Mutations in a nanobody designed against the La-type domain of LHP1

The surface covered by this nanobody is a largely helical face of the HTH La-type RNA-binding domain of LHP1, from Cryptococcus neoformans var. grubii serotype A. It has a patch of aromatic and aliphatic side chains beside a more polar area. All structures and effects on binding described here come from computation, not from experiment.

Target sequence: VPNLDPLRFYVLGQVEYYFSMQNLAMDFFLRQQMDSEGWIDIAMIASFNRIKSLTPETSIVRECMILSNYLEVREDKVRLSGAESHRWVLP

Starting nanobody sequence: DVQLVESGGGLVQPGGSLRLSCAASGFTLSDYAMGWFRQAPGKEREFIGAITRSGSLTYYADSEQGRFTISRDNSKNTLYLQMNSLRPEDTAVYYCAKAGPGVKDYEDEDEYDYWGQGTLVTVSS

Folding the sequences together gives this model.
Amino acid sequence: VPNLDPLRFYVLGQVEYYFSMQNLAMDFFLRQQMDSEGWIDIAMIASFNRIKSLTPETSIVRECMILSNYLEVREDKVRLSGAESHRWVLP
Amino acid sequence: DVQLVESGGGLVQPGGSLRLSCAASGFTLSDYAMGWFRQAPGKEREFIGAITRSGSLTYYADSEQGRFTISRDNSKNTLYLQMNSLRPEDTAVYYCAKAGPGVKDYEDEDEYDYWGQGTLVTVSS
């Protein structure tokens, strides 16, 4: 199907922005939520005002994250994929 | 310098196909969502569709009827628009555009901070 669900497009776009270099360079709050391996609770991301304005359902946020090769999802957590996974972890 | 350069436009028969390219320089395409717009003679510029940073999802204007496909090749710093089953009504100048960070409305031209010069597509029998 050439036309995709607008909701999922906006959700993934917003999540990919949060995990962009532009945002992470200045978003110490998000970086503080990372464990030592770069994982953040998906529920934490889903609680952000912009995401809540799009959907109340954490499951939709999780589904969108799985679509991005920039992100790795495990159970209820998300991180940057591959070599970038630890780059933004705070000391 | 940031530049976007569209190519691939030209004259095509109704029912034909074209693939437009948008080559980016001066920035890394994979850092931004991207959009395609067009402007027919005497009409306002209209949104065709957008694609996420990763290329994982695309979003098309409601008026789009499944004939166009947006894709990107981030390793080549290039955005594409595949247009099939072309009609005379598709005659327009086609523009690619780079979204700014944190887009709230992908259909809003003001969300895009760099634009190509456009490439003309003429669909004529």
């Amino acid at each position: 199907v050439p036309n995709l669900d607008p909701l999922r497009f906006y959700v993934l776009g917003q999540v990919e922005y949060y995990f962009s270099m532009q945002n992470l360079a200045m978003d110490f709050f998000l970086r503080q939520q990372m464990d030592s391996e770069g994982w953040i609770d998906i529920a934490m991301i889903a609680s952000f005002n912009r995401i809540k304005s799009l959907t109340p359902e954490t499951s939709i946020v999780r589904e969108c994250m799985i679509l991005s090769n920039y992100l790795e999802v495990r159970e209820d957590k998300v991180r940057l994929s591959g070599a970038e996974s630890h780059r933004w972890v705070l000391p | 310098d940031v530049q976007l350069v569209e190519s691939g436009g030209g004259l095509v028969q109704p029912g034909g196909s074209l693939r437009l390219s948008c080559a980016a320089s001066g920035f890394t395409l994979s850092d931004y969502a991207m959009g395609w717009f067009r402007q027919a003679p005497g009409k306002e510029r209209e949104f065709i569709g957008a694609i996420t940073r990763s290329g994982s999802l695309t979003y098309y204007a409601d008026s789009e009827q499944g004939r166009f496909t947006i894709s990107r090749d981030n390793s080549k710093n290039t955005l594409y628009l595949q247009m099939n089953s072309l009609r005379p009504e598709d005659t327009a100048v086609y523009y690619c555009a780079k979204a700014g960070p944190g887009v709230k409305d992908y259909e809003d031209e003001d969300e895009y901070d760099y634009w190509g010069q456009g490439t003309l597509v003429t669909v004529s029998s």

Numbering is sequential along each chain and follows no antibody scheme. At the start, binder Ala50, Thr52, Leu57 and Tyr59 in CDR2 and Tyr106 in CDR3 gather around target Phe9. Binder Arg53 and Ser54 meet target Glu16 and Tyr70, while CDR1 reaches target Gln22 and Tyr70. Each mutant is compared with the parent sequence, the best design up to that point.

Tyr32→Asn replaces a CDR1 ring that lies against target Gln22 and hydrogen-bonds to it. The modelled interaction gets stronger, and Asn32 enters the parent sequence. Asparagine keeps the hydrogen bond without the packing, which suggests that a compact polar partner suits this glutamine and the ring is dispensable.

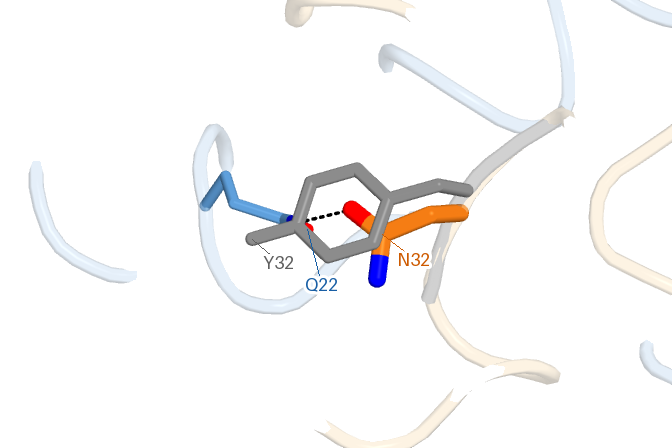
Tyr32→Asn beside target Gln22, with the old side chain in gray, the new one in orange and target residues in blue. Dashes in these pictures mark polar contacts in a single prediction; the text goes by what most predictions agree on, which may be fewer bonds.

Thr52→Ile alters a CDR2 residue that rests on target Phe9. The result is a weaker modelled interaction, so threonine stays. Isoleucine also reaches target Leu12, Gly13 and Glu16, but the hydrogen bonds from binder Asn32 to target Gln22 and from the binder Tyr106 backbone to target Tyr10 disappear. The added local packing may come at the expense of the fit elsewhere.

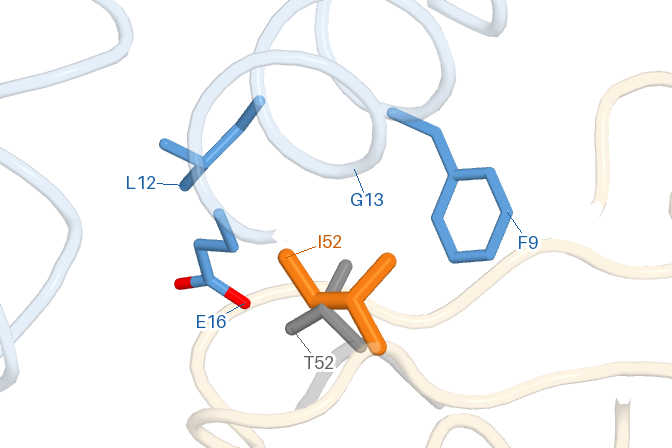
Thr52→Ile with target Phe9, Leu12, Gly13 and Glu16.

Ser56→Ala + Lys104→Pro changes two loops. The serine touches target Leu67 and hydrogen-bonds to its backbone, while the lysine's backbone bonds to target Arg50. Together the mutations make the modelled interaction far weaker, and the pair is discarded. Ala56 still meets Leu67, but Pro104 loses the Arg50 bond and only grazes target Tyr10. Proline may distort CDR3, although this mutant cannot separate the two effects.

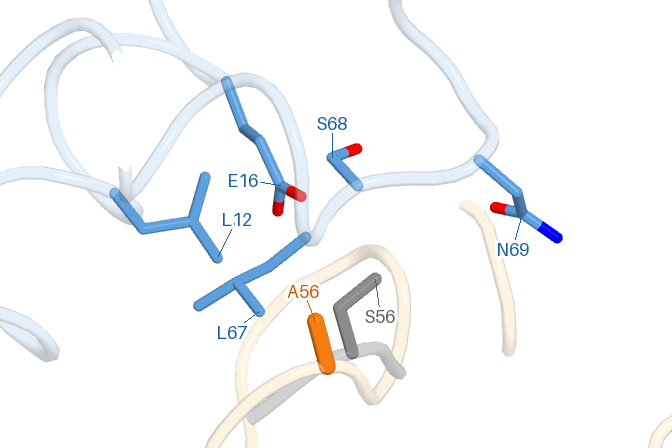
Ser56→Ala with target Leu12, Glu16, Leu67, Ser68 and Asn69.

Thr58→Met lengthens a CDR2 side chain that only brushes target Val1 and Phe9. The modelled interaction probably weakens, and the parent sequence stands. Methionine settles against target Pro2, a gain that may not offset the loss of the bond between binder Asn32 and target Gln22.

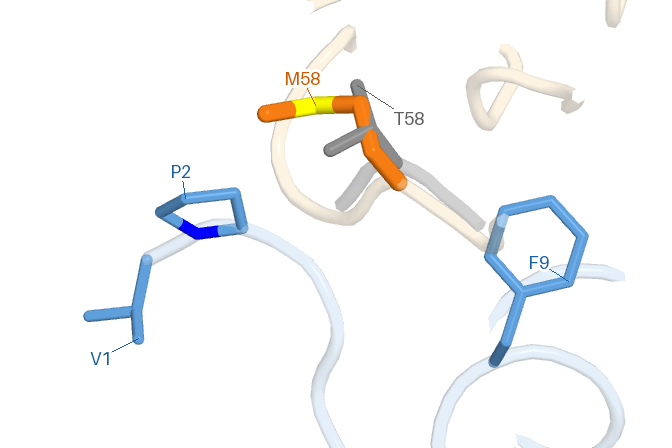
Thr58→Met near target Val1, Pro2 and Phe9.

Pro101→Asp + Asp113→Glu lies within CDR3, where the proline sits against target Tyr17 and Asp113 has no lasting target contact. This time the modelled interaction strengthens, and both mutations are carried forward. Asp101 touches target Gln22 as well as Tyr17, while Glu113 likewise finds no steady partner. A polar residue at 101 plausibly suits these neighbours, but neither mutation is tested alone.

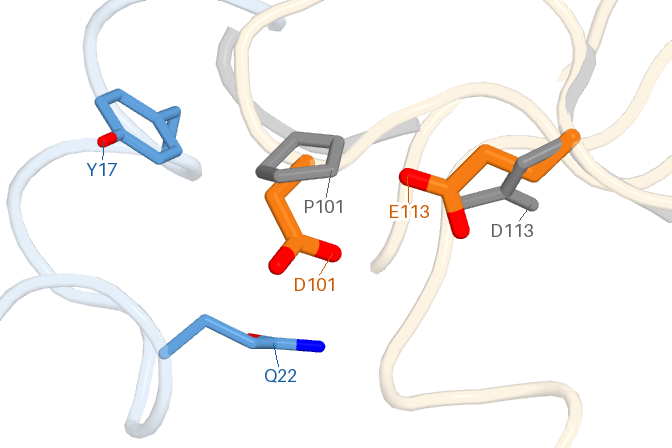
Pro101→Asp + Asp113→Glu, shown with target Tyr17 and Gln22.

Arg53→Trp exchanges a CDR2 residue that lies along target Glu16, Tyr17 and Ser20, with its backbone hydrogen-bonded to Glu16 and Tyr70. The modelled interaction becomes far weaker, and arginine is retained. The mutant cannot be placed reliably, so its contacts are unknown. A broad, rigid ring may be a poor substitute for a flexible, positive side chain beside a glutamate.

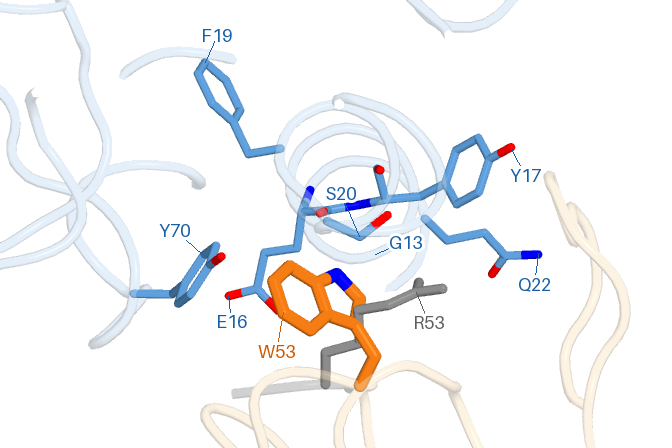
Arg53→Trp among target residues including Glu16, Tyr17, Ser20 and Tyr70.

Thr52→Leu + Asp101→Gly alters the threonine on target Phe9 and the aspartate on target Tyr17 and Gln22. A much weaker modelled interaction follows, and neither is kept. Leu52 extends to target Leu12 and Gly13, Gly101 hardly reaches Tyr17, and CDR1 loses its hydrogen bonds to target Gln22 and Tyr70. Crowding at 52, a looser CDR3 or both could be responsible.

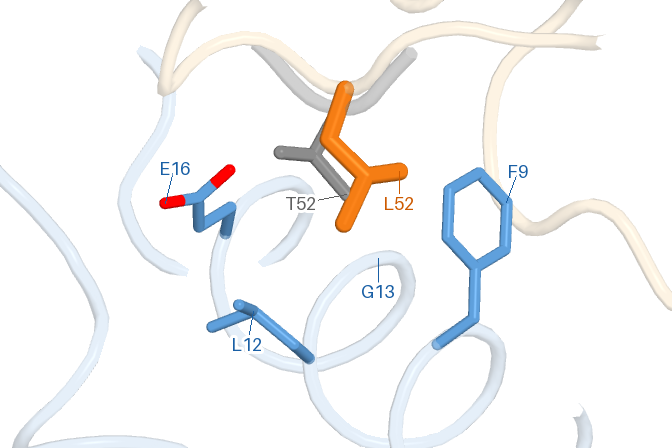
Thr52→Leu with target Phe9, Leu12, Gly13 and Glu16.

Lys104→Arg preserves the positive charge of a CDR3 residue lying against target Arg50. The modelled interaction is essentially unchanged, and lysine remains. Arginine keeps the packing and adds a hydrogen bond through its backbone, but its charge comes close to that of Arg50, so attraction and repulsion may cancel.

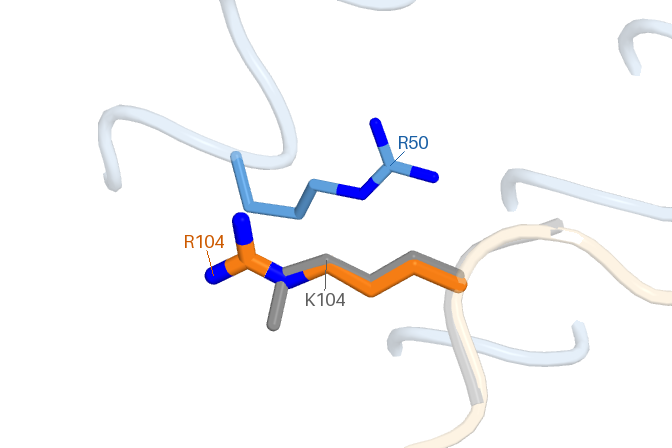
Lys104→Arg beside target Arg50.

Ser56→Ala, now on its own, removes the hydroxyl that bonds to the backbone of target Leu67. The modelled interaction gets slightly stronger, and Ala56 joins the parent sequence. Its methyl group rests on Leu67, a nonpolar contact that apparently makes up for the bond. The earlier large loss therefore points toward Lys104→Pro, though the parent sequence has changed since.

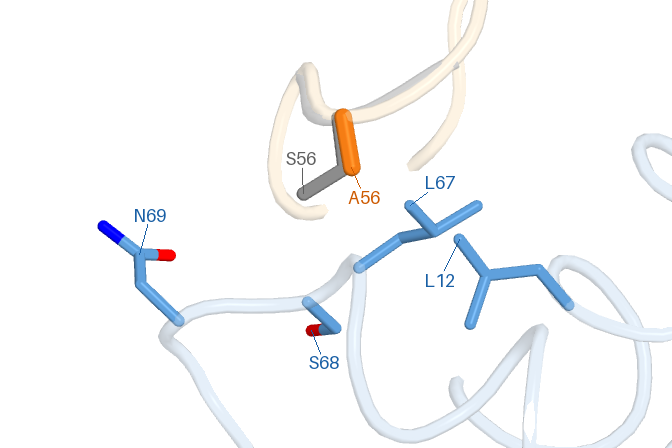
Ser56→Ala with target Leu12, Leu67, Ser68 and Asn69.

Ala99→Pro affects a CDR3 position with no persistent target contact. It weakens the modelled interaction and is dropped. Proline makes no steady contact either, yet binder Asp31 gains contacts with target Ser20 and Met21, and binder Ser30 and Arg53 lose their backbone bonds to target Tyr70. The effect seems indirect, perhaps passed on through loop shape.

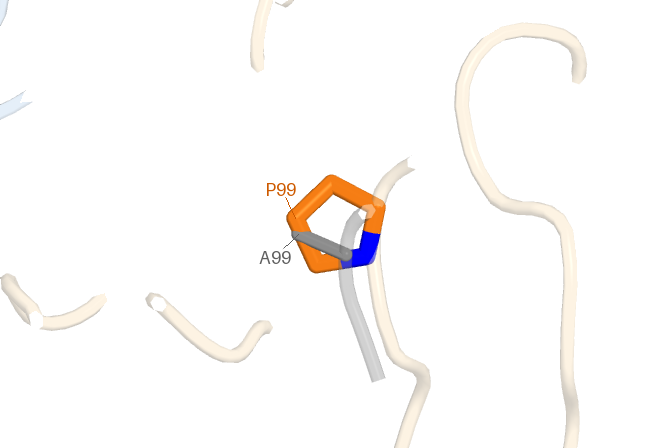
Ala99→Pro, with no target residue near enough to be drawn.

Asp105→Tyr puts a ring where the CDR3 aspartate only skims target Tyr10. Little changes in the modelled interaction, and aspartate stays. Tyrosine is just as marginal a neighbour of Tyr10, suggesting that this position is peripheral. New contacts elsewhere, including binder Leu57 against target Asn3, bring no evident benefit.

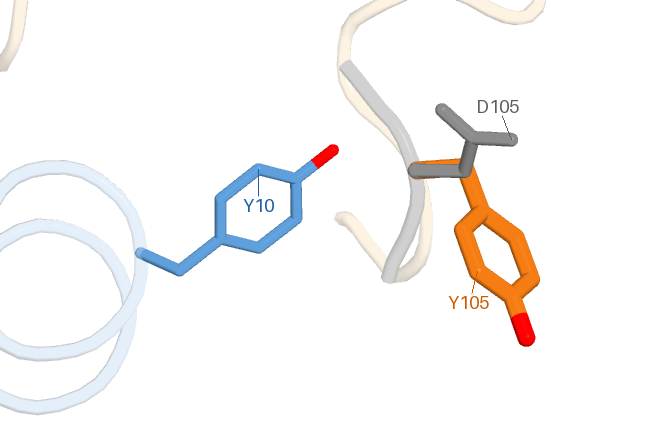
Asp105→Tyr near target Tyr10.

Tyr106→Trp enlarges a CDR3 residue that lies against target Phe9 and Tyr10 and bonds to Tyr10 through its backbone. The modelled interaction holds about level, so the parent sequence keeps tyrosine. Tryptophan reproduces these contacts, although binder Asn32 loses its bond to target Gln22. Either ring appears able to cover this aromatic patch.

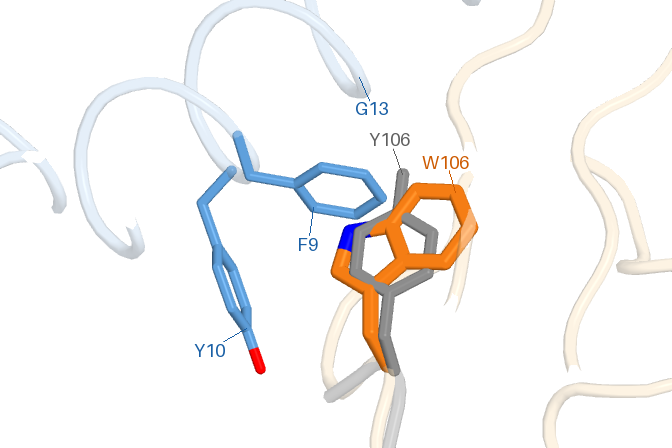
Tyr106→Trp with target Phe9, Tyr10 and Gly13.

Gly102→Trp adds a large side chain at a CDR3 position in faint contact with target Tyr17. The modelled interaction is neither clearly stronger nor weaker, and glycine is retained. Tryptophan hydrogen-bonds to target Gln14 and leans on Tyr17, while binder Asp101 loses its own contact with that tyrosine. One contact may simply be replacing another.

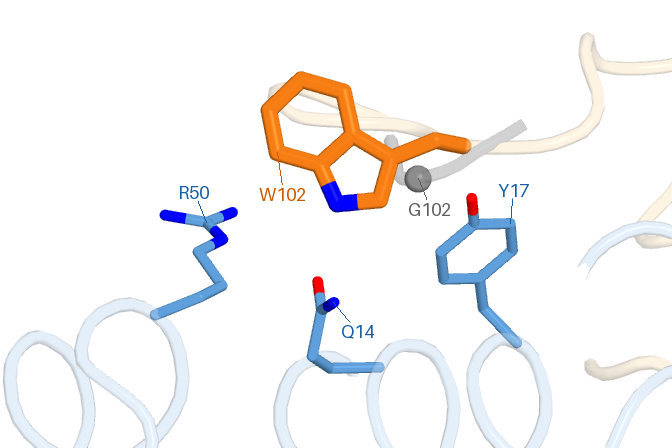
Gly102→Trp with target Gln14, Tyr17 and Arg50.

Arg53→Val + Tyr59→Phe shortens the side chain along target Glu16, Tyr17 and Ser20 and removes a hydroxyl from the ring on target Pro6, Phe9 and Tyr10. The modelled interaction weakens greatly, and the pair is set aside. Phe59 preserves the ring's contacts. Val53 touches Glu16 and target Tyr70 but gives up Tyr17, Ser20 and the backbone bond to Tyr70, making position 53 the likelier, though unproven, cause.

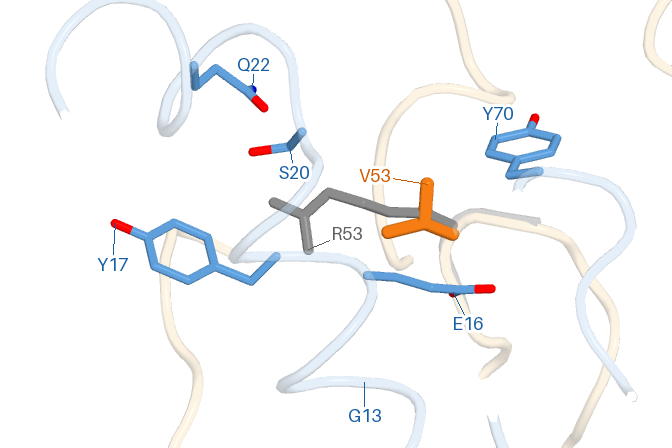
Arg53→Val among target residues including Glu16, Tyr17, Ser20 and Tyr70.

Tyr59→Lys replaces that same ring on target Pro6, Phe9 and Tyr10 with a flexible, charged chain. The modelled interaction stays much the same, and tyrosine remains. Lysine loses Pro6 but still meets Phe9 and Tyr10, presumably through its methylene groups, so a ring does not seem essential here.

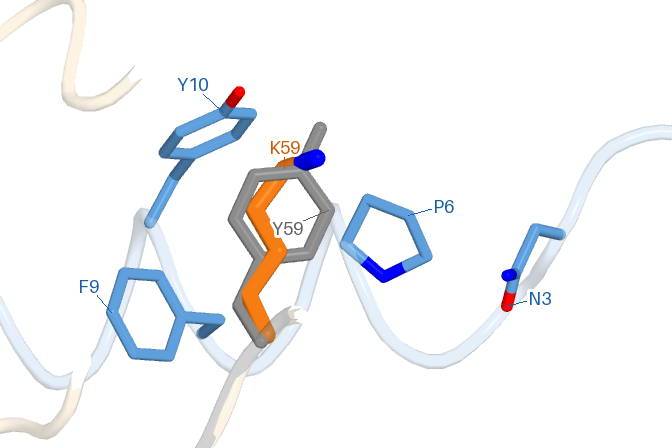
Tyr59→Lys with target Asn3, Pro6, Phe9 and Tyr10.

Thr52→Ile recurs in the current parent sequence, where threonine still rests on target Phe9. Here the modelled interaction is about unchanged, and the mutation is not adopted. Isoleucine again adds target Leu12, Gly13 and Glu16, and binder Tyr106 again loses its backbone bond to target Tyr10. The bond from binder Asn32 to target Gln22 now survives, which may help explain the milder outcome.

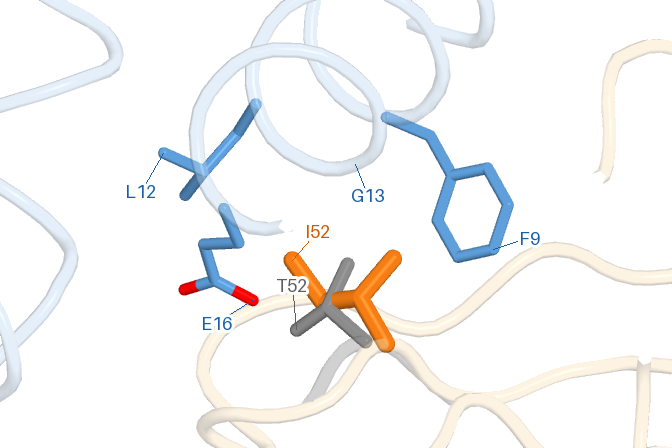
Thr52→Ile beside target Phe9, Leu12, Gly13 and Glu16.

Arg53→Pro constrains the residue that spans target Glu16, Tyr17 and Ser20 and bonds through its backbone to Glu16 and Tyr70. The modelled interaction is far weaker, leaving the parent sequence as it is. Proline still touches Glu16 and bonds to Tyr70, but it has no amide hydrogen to donate to Glu16 and no longer lies on Tyr17 or Ser20. Both losses probably matter.

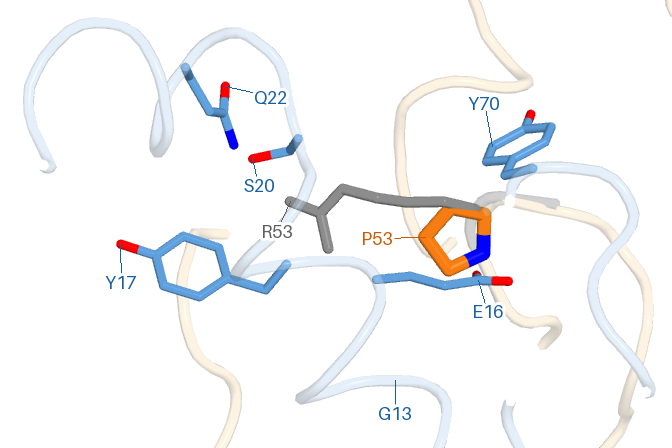
Arg53→Pro among target residues including Glu16, Tyr17, Ser20 and Tyr70.

Arg53→Leu + Asp105→Tyr changes the arginine along target Glu16, Tyr17 and Ser20 together with the aspartate at the edge of target Tyr10. The modelled interaction gets weaker, and neither is carried forward. Leu53 keeps the backbone bond to Glu16 and touches Glu16 and target Tyr70, but loses Tyr17, Ser20 and the bond to Tyr70. Tyr105 remains peripheral and is neutral alone, which implicates the loss of arginine.

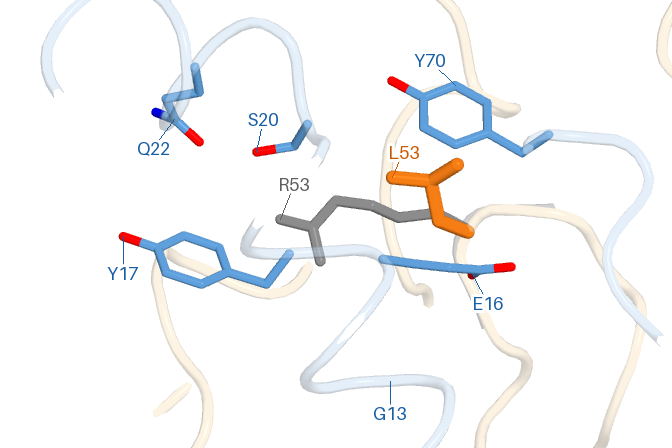
Arg53→Leu among target residues including Glu16, Tyr17, Ser20 and Tyr70.

Thr52→Ser + Gly102→Tyr trims the residue on target Phe9 and adds a ring where glycine scarcely meets target Tyr17. A slight weakening of the modelled interaction results, and the mutant is not kept. Ser52 still touches Phe9, and Tyr102 lies against target Gln14 and Tyr17. Binder Arg53 trades Tyr17 and Ser20 for new contacts with target Gln22 and Tyr70. That shift may be costly, but it cannot be assigned to either mutation.

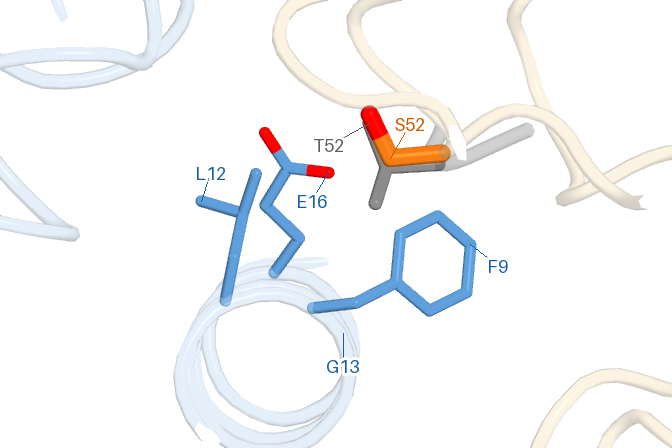
Thr52→Ser with target Phe9, Leu12, Gly13 and Glu16.

The best design overall carries Tyr32→Asn + Ser56→Ala + Pro101→Asp + Asp113→Glu. Its modelled interaction is far stronger than that of the starting nanobody, and its interface is predicted with confidence.

Final nanobody sequence: DVQLVESGGGLVQPGGSLRLSCAASGFTLSDNAMGWFRQAPGKEREFIGAITRSGALTYYADSEQGRFTISRDNSKNTLYLQMNSLRPEDTAVYYCAKAGDGVKDYEDEDEYEYWGQGTLVTVSS

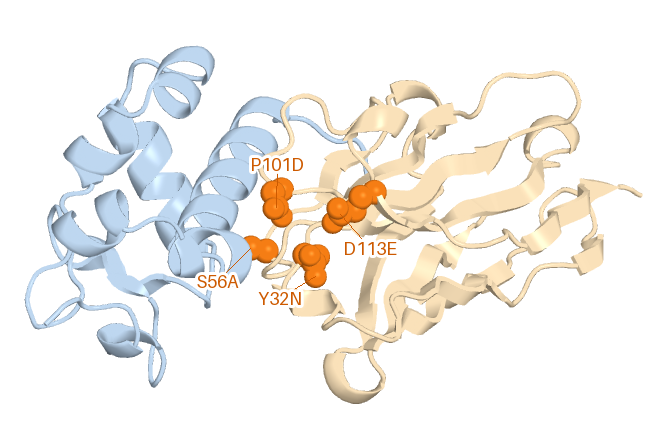
The whole final complex, with the target in pale blue, the binder in pale orange and side chains that differ from the start as orange spheres.

The predictions favor a binder that covers target Phe9 and its neighbours with Ala50, Thr52, Leu57, Tyr59 and Tyr106, and holds target Glu16 and Tyr70 with Arg53 and Ser54. Arginine is the clear preference at binder position 53: every mutant lacking it has a weaker modelled interaction, probably because its reach and charge suit the surface around Glu16. Position 59 accepts tyrosine or lysine, and 106 accepts tyrosine or tryptophan. Position 52 gains nothing from a side chain larger than threonine.

Around this core, the predictions favor a compact hydrogen-bonding residue at binder position 32 for target Gln22 and a small nonpolar one at 56 for target Leu67. Aspartate at 101, beside target Tyr17 and Gln22, is favored in combination with Glu113. Extra bulk at binder positions 102, 104 and 105 offers no predicted advantage. The models argue against proline at 53, at 99 and probably at 104, and against adding local packing at the cost of the hydrogen bonds that tie CDR1 and CDR2 to the target.